User: My target is an NlpC/P60 domain-containing protein from Alphaproteobacteria, possibly one domain of a longer chain, and my starting binder is a nanobody. What is this target, and where does the nanobody sit?
Target sequence: MSHWSARYVGIPFADHGRDQMGCDCYGLVRLVYRHECGILLPDYQGYGSAEEHAEIAALISGAAAGPDWMPCPGDRPFDLVVFRRGRLATHVGVVVAPGVMLHMVEEDCAKVERIAGPWASRCIGSWRHRELAAS
Starting nanobody: DVQLVESGGGLVQPGGSLRLSCAASGDIGTPPRMGWYRQAPGKQRELVATILKGGNANYADSVKGRFTISRDNAKNTVYLQMNSLRPEDTAVYYCNAIIIISPDALGNYWGQGTLVTVSS

The predicted pose of the binder on its target:
Amino acid sequence: MSHWSARYVGIPFADHGRDQMGCDCYGLVRLVYRHECGILLPDYQGYGSAEEHAEIAALISGAAAGPDWMPCPGDRPFDLVVFRRGRLATHVGVVVAPGVMLHMVEEDCAKVERIAGPWASRCIGSWRHRELAAS
Amino acid sequence: DVQLVESGGGLVQPGGSLRLSCAASGDIGTPPRMGWYRQAPGKQRELVATILKGGNANYADSVKGRFTISRDNAKNTVYLQMNSLRPEDTAVYYCNAIIIISPDALGNYWGQGTLVTVSS
Repeated sequence: MSHWSARYVGIPFADHGRDQMGCDCYGLVRLVYRHECGILLPDYQGYGSAEEHAEIAALISGAAAGPDWMPCPGDRPFDLVVFRRGRLATHVGVVVAPGVMLHMVEEDCAKVERIAGPWASRCIGSWRHRELAAS
Repeated sequence: DVQLVESGGGLVQPGGSLRLSCAASGDIGTPPRMGWYRQAPGKQRELVATILKGGNANYADSVKGRFTISRDNAKNTVYLQMNSLRPEDTAVYYCNAIIIISPDALGNYWGQGTLVTVSS
């Protein structure tokens, strides 16, 4: 009886990756949403890393939350938690349980980690997909 | 060829209970998401409840605390336990399944519906 996140742990980092053979940070979110939630998030294949970071930044800016994403406490499975790296919001994780996320560690692999220490201090906010919010 | 077959509808008195079932068949994997919707005469179809393959469930506010959605992934079957039924729950209840077709495509499938009538 393994938790759904277990199948993703160890997926290697791959720039522009979108599958079990390798993912980048957004690619992991897209893979999880398709397989676990039945939601196809936009595919930015062919983008440079800057365009993916711009899309993540737009997602969390609050202005982009209107159509598909709602601000939330980040305490339910599949909520997205967004982090700044420098001046831009360029990293995202998927909530597994309160205070715990699945995310891609750049140039390493997908891991389940607590949102603590440096991650907690960089957290900008959390977002829930409209199709997962019943009310 | 994917088919969704609902069962369990019927006539029940206010305060009563019913349990709906829906089996998804065809050459399919485990649907990432299944759910129940309902449509009363003259109204638009509305969400009742959804459940992900991992068990995470969401409910419409009008049914929270009274209805429980569950699923059996081995049978690709979703259930709706409806307790404390009210006349306003009278509707045709539709089963829904979201199925992975390919890396970039999902299928959205519906049953033909089962009538629930809550009346004294």

Advisor: NlpC/P60 domains are best known as peptidases that cut bacterial cell wall peptides. The nanobody is modelled on a patch made of the target's helical stretch R30 to C37, the loop G38 to L40, the strand residue F78, and E131 and L132 near the C-terminus. Binder CDR1 places P32 on target G38 and pairs R33 with E131. CDR2 lays L52 on C37, F78 and L132, with K53 and N58 alongside. In CDR3, I98 and L106 cover the G38 loop, I100 meets H35, and D104 pairs with R30. Residues are numbered sequentially along each chain. A structure prediction model produced every pose and binding outcome discussed here; none was measured, so real binding remains unknown.

User: Round one changes N58D in CDR2 with I98L and S102T in CDR3. Is this variant worse at binding than the best design so far, which is the start?

Advisor: Yes, far worse, by prediction. N58 had hydrogen bonds to target R76 and to the backbone of L132, I98 rested on G38, and S102 only grazed R34. The model finds no trustworthy pose for the variant, so its new contacts can't be read. A charged aspartate beside greasy L132 may be a poor fit, but three mutations moved together and none can be singled out.

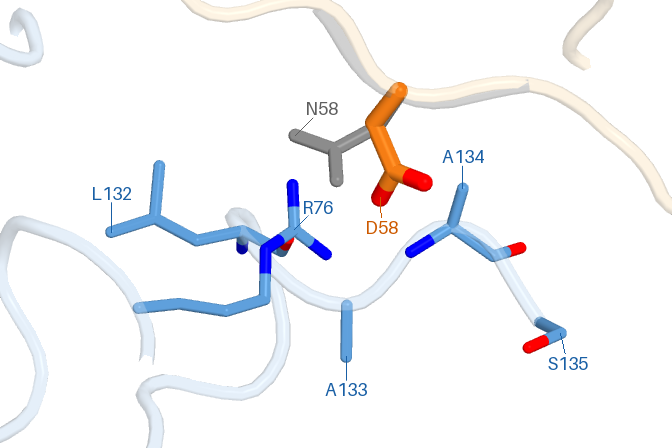
Binder mutation N58D, laid onto the earlier design's pose, near target R76, L132, A133, A134 and S135; old side chain gray, new one orange, target residues blue. Only one of the repeated predictions is pictured each time, with dashes for its possible hydrogen bonds; a bond that most other predictions lack is treated as absent in the text.

User: Tell me if Y59A in CDR2, with D104Q and L106I in CDR3, compromises binding.

Advisor: It does, and the predicted loss is large. D104 had a salt bridge with target R30, L106 covered G38, I39 and L40, and Y59 lightly met A134 and S135. No reliable pose replaces these. Glutamine has no charge to offer R30, which probably hurts, though the share of each mutation stays unknown.

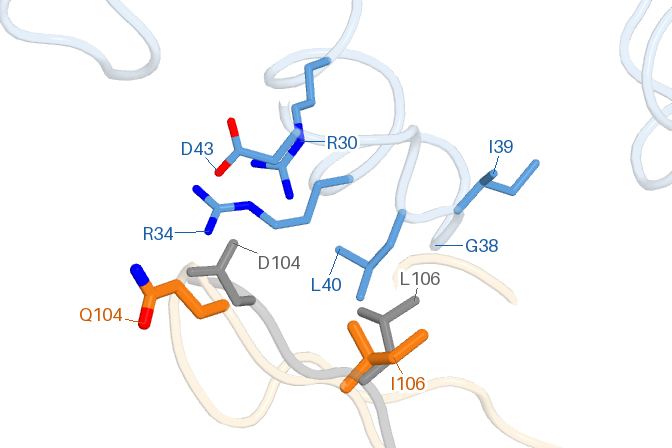
Binder mutations L106I and D104Q, laid onto the earlier design's pose, near target R30, R34, G38, I39, L40 and D43.

User: Claim: the variant with I98V and G107P, both in CDR3, and the best design so far bind the target about equally. True or false?

Advisor: True, about equally, as far as the model can tell, so the best design stays as it was. V98 still sits against target G38, as I98 did, and position 107 has no steady contact either way. P32 also gains E36, and L106 gains R34. Valine is slightly smaller than isoleucine but similar in shape and just as nonpolar, which may be why the swap is tolerated.

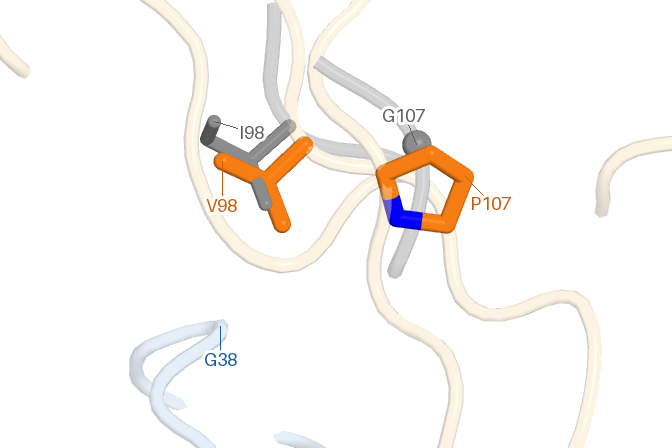
Binder mutations I98V and G107P, with target G38.

User: Does P32L in CDR1, combined with I98L in CDR3, weaken binding?

Advisor: Yes, severely, according to the prediction. P32 and I98 both rest on target G38, and with both replaced the model no longer settles on a pose. Leucine is nonpolar too, so greasiness alone doesn't seem to be enough here; shape may matter. This pair can't say which change does the damage.

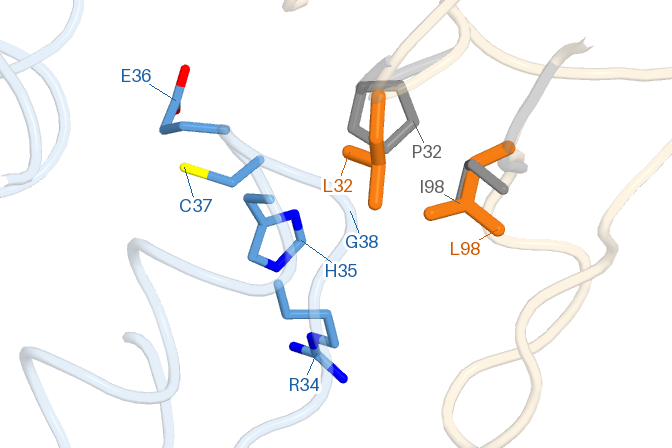
Binder mutations P32L and I98L, laid onto the earlier design's pose, near target R34, H35, E36, C37 and G38.

User: Is the variant with A57Q in CDR2 and I98S in CDR3 an improvement over the best design so far?

Advisor: No, it's a long step backward in the predictions. A57 only brushed target R76, while I98 packed on G38; the variant has no dependable pose. Serine is small and polar, so it likely gives up the nonpolar contact at G38, although A57Q could contribute as well.

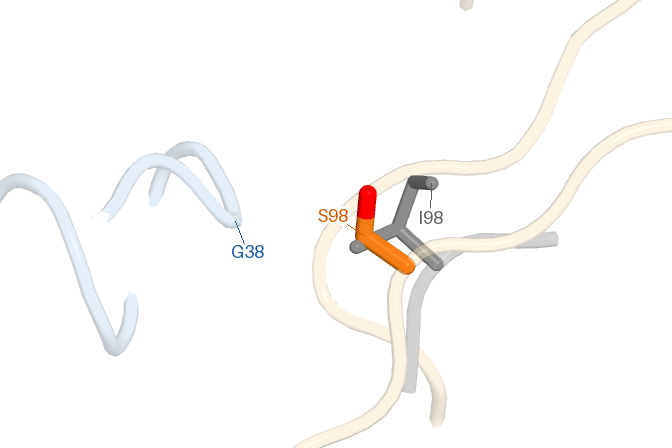
Binder mutation I98S, with target G38.

User: Next is a single mutation, R33Q in CDR1. Is it worse at binding than the best design so far?

Advisor: Yes, it's predicted to be far worse, and here the effect belongs to one residue. R33 forms a salt bridge with target E131. Glutamine is polar but uncharged, so it can't keep that pairing, and the confident pose disappears. The positive charge looks important.

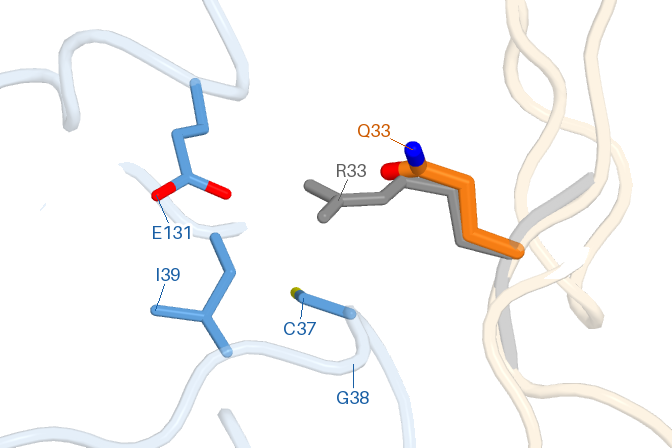
Binder mutation R33Q, laid onto the earlier design's pose, near target C37, G38, I39 and E131.

User: Tell me if L52I and N58D in CDR2, plus I98F in CDR3, compromise binding.

Advisor: They do, heavily, in the model's estimate. L52 had been covering target C37, F78 and L132, N58 was bonded to R76 and the L132 backbone, and I98 lay on G38. None of this survives in a confident pose. Phenylalanine is much bulkier than isoleucine and may crowd the G38 contact, but the three changes can't be separated.

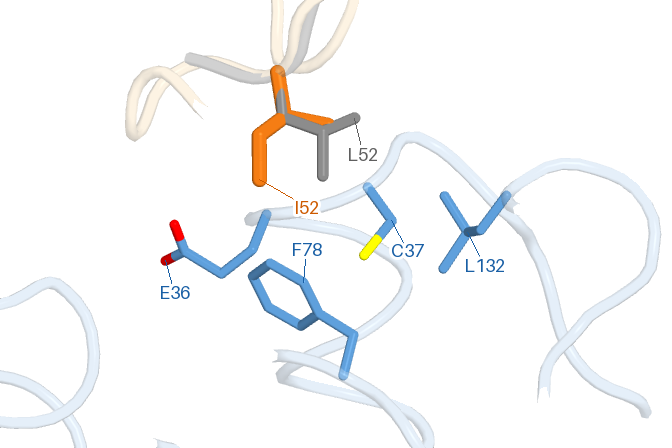
Binder mutation L52I, laid onto the earlier design's pose, near target E36, C37, F78 and L132.

User: Claim: the N58L variant, a single change in CDR2, and the best design so far bind the target about equally. True or false?

Advisor: False; the variant is predicted to bind better, and N58L is carried forward. N58 had hydrogen bonds to target R76 and the L132 backbone as well as packing on L132. L58 keeps only the packing. The likely reason is that a nonpolar side chain suits L132 well enough to outweigh the lost hydrogen bonds.

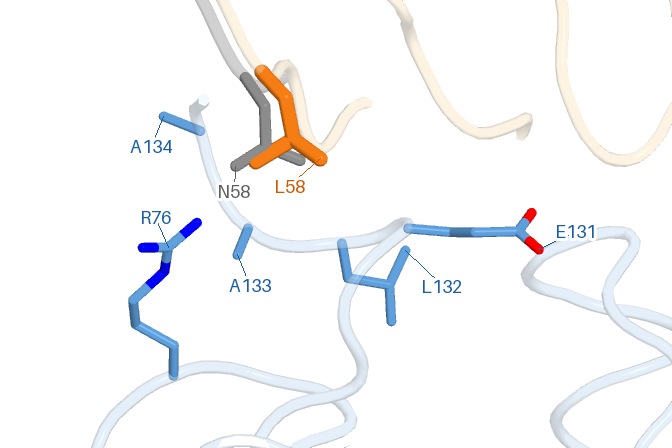
Binder mutation N58L, near target R76, E131, L132, A133 and A134.

User: Does R33G in CDR1, with L52V in CDR2, weaken binding?

Advisor: Yes, drastically, by prediction. R33 is the partner of target E131, and L52 covers C37, F78 and L132; the variant has no confident pose. Glycine has no side chain to pair with E131, which fits the earlier loss with R33Q. Whether the smaller valine adds to the harm isn't shown.

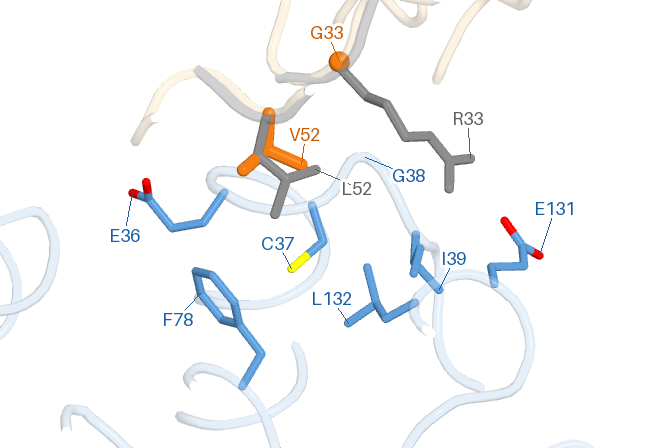
Binder mutations L52V and R33G, laid onto the earlier design's pose, near target E36, C37, G38, I39, F78, E131 and L132.

User: Is the variant with L52I and L58H in CDR2 and P103I in CDR3 an improvement over the best design so far?

Advisor: No, the model ranks it far behind. I52 still meets target C37, F78 and L132. H58 trades packing on L132 for a hydrogen bond to the A133 backbone. I103 keeps its backbone hydrogen bond to R34 and adds packing on R18, D19 and R34. Meanwhile P32 loses H35, I98 loses G38, and L106 loses L40. Weaker cover around the G38 loop may explain the drop, but no single mutation can be blamed.

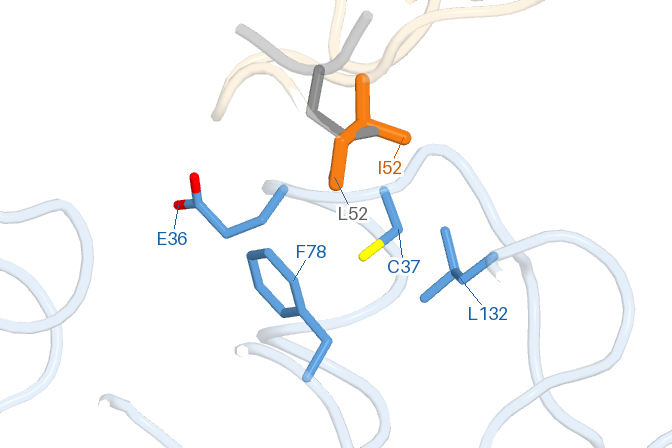
Binder mutation L52I, near target E36, C37, F78 and L132.

User: Now T30I in CDR1, with G54S and A57P in CDR2. Is this variant worse at binding than the best design so far?

Advisor: No, it's predicted to be better, and all three mutations are carried forward. S54 now packs on target W4, where G54 had no steady contact. Positions 30 and 57 touch nothing steadily before or after, and K53 gives up its packing on E36. The W4 contact may help, but the contacts don't fully account for the gain or divide the credit.

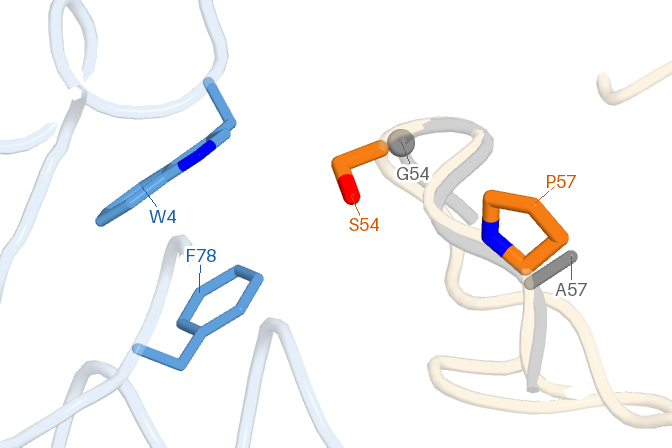
Binder mutations G54S and A57P, near target W4 and F78.

User: Tell me if P32L in CDR1, this time on its own, compromises binding.

Advisor: Yes, the predicted damage is large. P32 sits against target H35 and G38, and with leucine the confident pose is lost. Leucine is bulkier and more flexible than proline, a plausible reason it fails here. P32L alone is therefore enough to spoil the modelled binding.

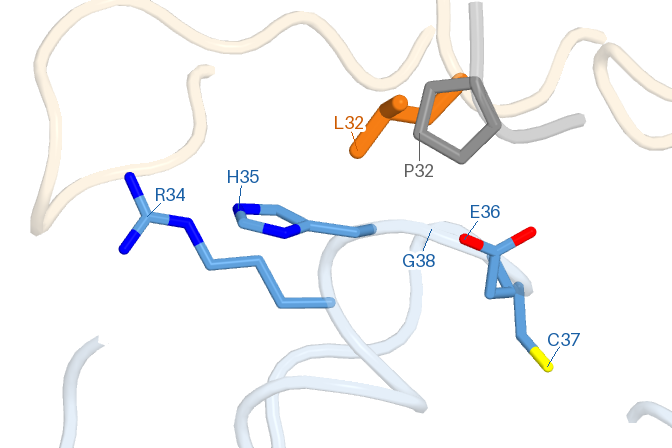
Binder mutation P32L, near target R34, H35, E36, C37 and G38.

User: Claim: the variant with I30T in CDR1, S54F in CDR2 and I99L in CDR3 binds about as well as the best design so far. True or false?

Advisor: False; it's predicted to bind worse, though not disastrously. F54 keeps target W4 and adds M1, yet P32 loses H35. Positions 30 and 99 have no steady contact in either version. More aromatic surface near W4 evidently doesn't guarantee a gain, but the contacts leave the cause open.

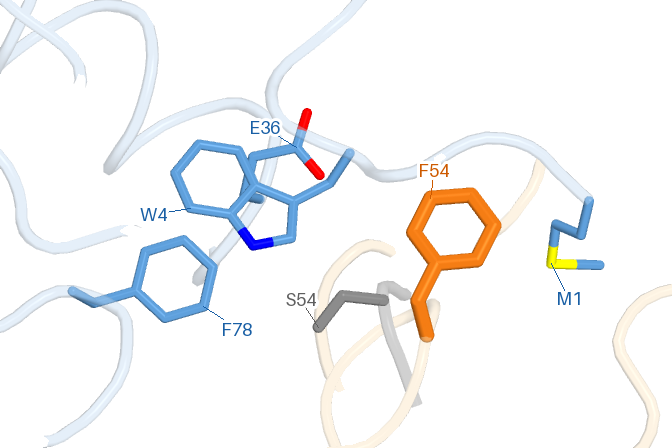
Binder mutation S54F, near target M1, W4, E36 and F78.

User: Does I98L in CDR3, alone, weaken binding?

Advisor: Yes, and by a wide margin in the predictions. I98 packs on target G38, whereas L98 hardly meets it. The two side chains are equally large and nonpolar but branch differently, so shape is the likely issue. That also fits valine, closer in shape to isoleucine, being tolerated in the earlier round.

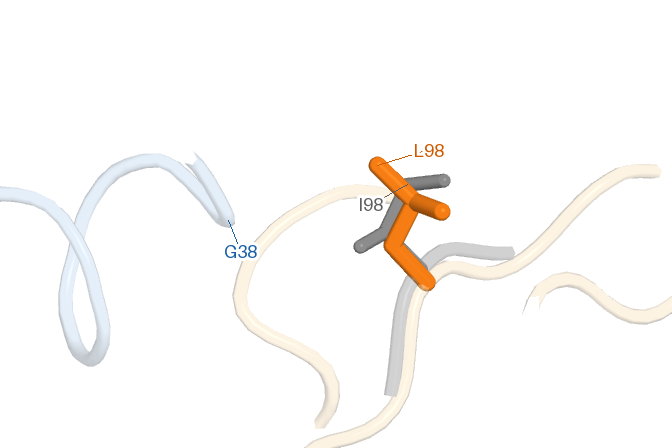
Binder mutation I98L, with target G38.

User: Is L106M, another single CDR3 mutation, an improvement over the best design so far?

Advisor: No, it's a step backward, by prediction. L106 packs on target G38, I39 and L40; M106 keeps G38 and L40 but swaps I39 for R34. R33 also loses a hydrogen bond to the G38 backbone. Methionine is nonpolar but more flexible, which may make it a looser fit.

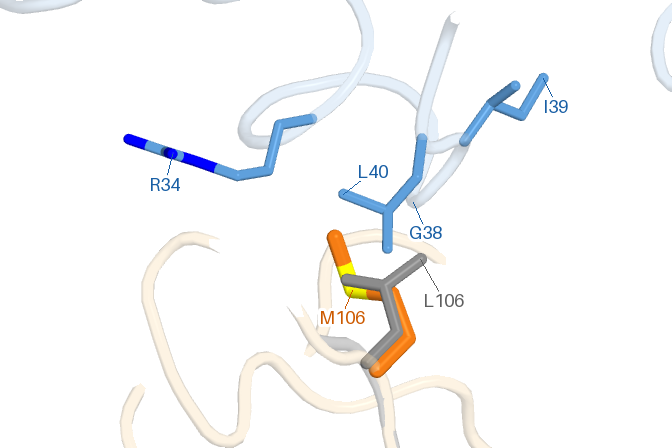
Binder mutation L106M, near target R34, G38, I39 and L40.

User: Then S54F and L58N in CDR2, with I99L in CDR3. Is this variant worse at binding than the best design so far?

Advisor: Yes, far worse in the model's ranking. L58 packed on target L132, A133, A134 and S135; N58 keeps L132, with a hydrogen bond to its backbone, but leaves the others. F54 moves from W4 to M1, and position 99 still has no steady contact. D61 gains a hydrogen bond to S135, while P32 loses H35 and I100 loses R34. Polar asparagine probably suits this nonpolar patch less well, but the blame is shared.

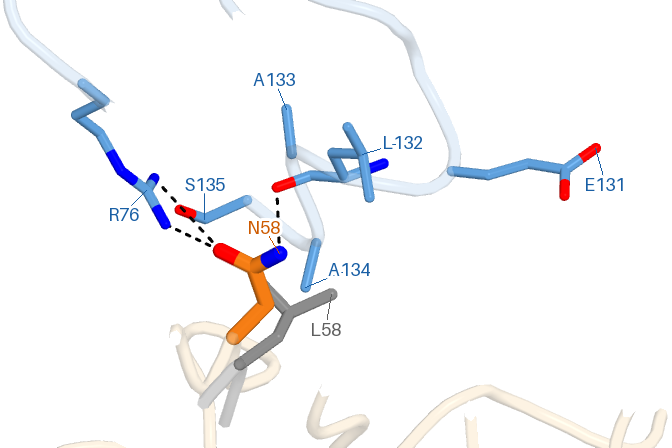
Binder mutation L58N, near target R76, E131, L132, A133, A134 and S135.

User: Tell me if N56I in CDR2, with P103R in CDR3, compromises binding.

Advisor: It doesn't; the pair is predicted to strengthen it, and both mutations are carried forward. N56 barely met target P77 and F78, while I56 packs on them. R103 keeps the backbone hydrogen bond to R34, adds one to R30, packs on R34 and forms a salt bridge with D43, despite lying near the like charge of R30. New nonpolar contact and a new charge pair both look favorable, but their shares can't be separated.

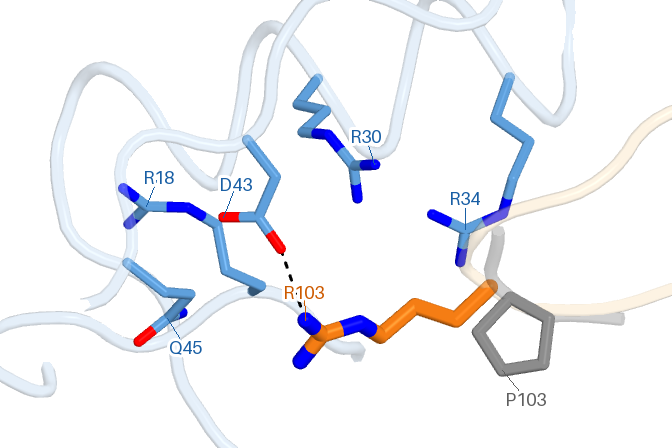
Binder mutation P103R, near target R18, R30, R34, D43 and Q45.

User: Which design ends up as the overall best?

Advisor: The one carrying T30I, G54S, N56I, A57P, N58L and P103R. It's predicted to bind far better than the start, with a confident modelled interface.
Final design: DVQLVESGGGLVQPGGSLRLSCAASGDIGIPPRMGWYRQAPGKQRELVATILKSGIPLYADSVKGRFTISRDNAKNTVYLQMNSLRPEDTAVYYCNAIIIISRDALGNYWGQGTLVTVSS

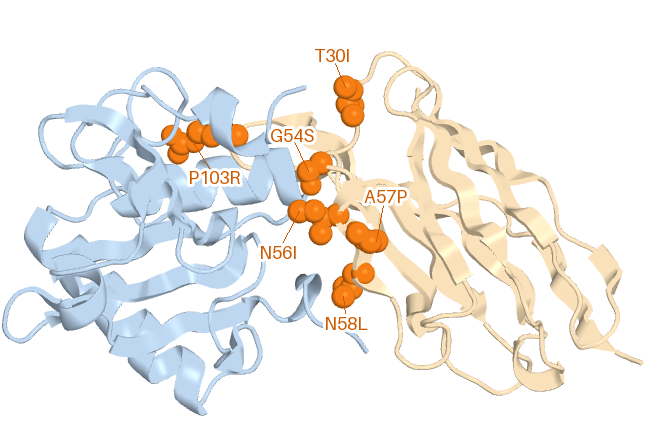
The whole final complex, target pale blue and binder pale orange, with the side chains that differ from the start as orange spheres.

User: So what does this target want from a binder?

Advisor: The predictions favor a nonpolar core with charge pairs around it. At the target's G38 loop, keep P32 and I98: leucine alone is very costly at either, while valine at 98 seems tolerable. Keep L106 too, since methionine is worse. R33 should stay positively charged to face E131; losing that charge in R33Q is enough to ruin the modelled binding.

In CDR2, position 58 wants a nonpolar side chain against L132 and its alanine neighbors. Leucine beats asparagine on its own, and aspartate and histidine appear only in losing combinations. L52 covers C37, F78 and L132; isoleucine and valine there also appear only in losing combinations, so caution is sensible but not proven. I56 on P77 and F78, and a small S54 by W4, belong to winning combinations, while F54 appears only in losing ones.

In CDR3, a negative D104 suits R30, and a positive R103 can reach D43, though neither effect is isolated. K53, by E36, and I100, on R34 and H35, were never varied, so their value is only inferred from the pose. Above all, avoid removing the charge at R33, and don't assume that one greasy side chain can replace another at the G38 loop.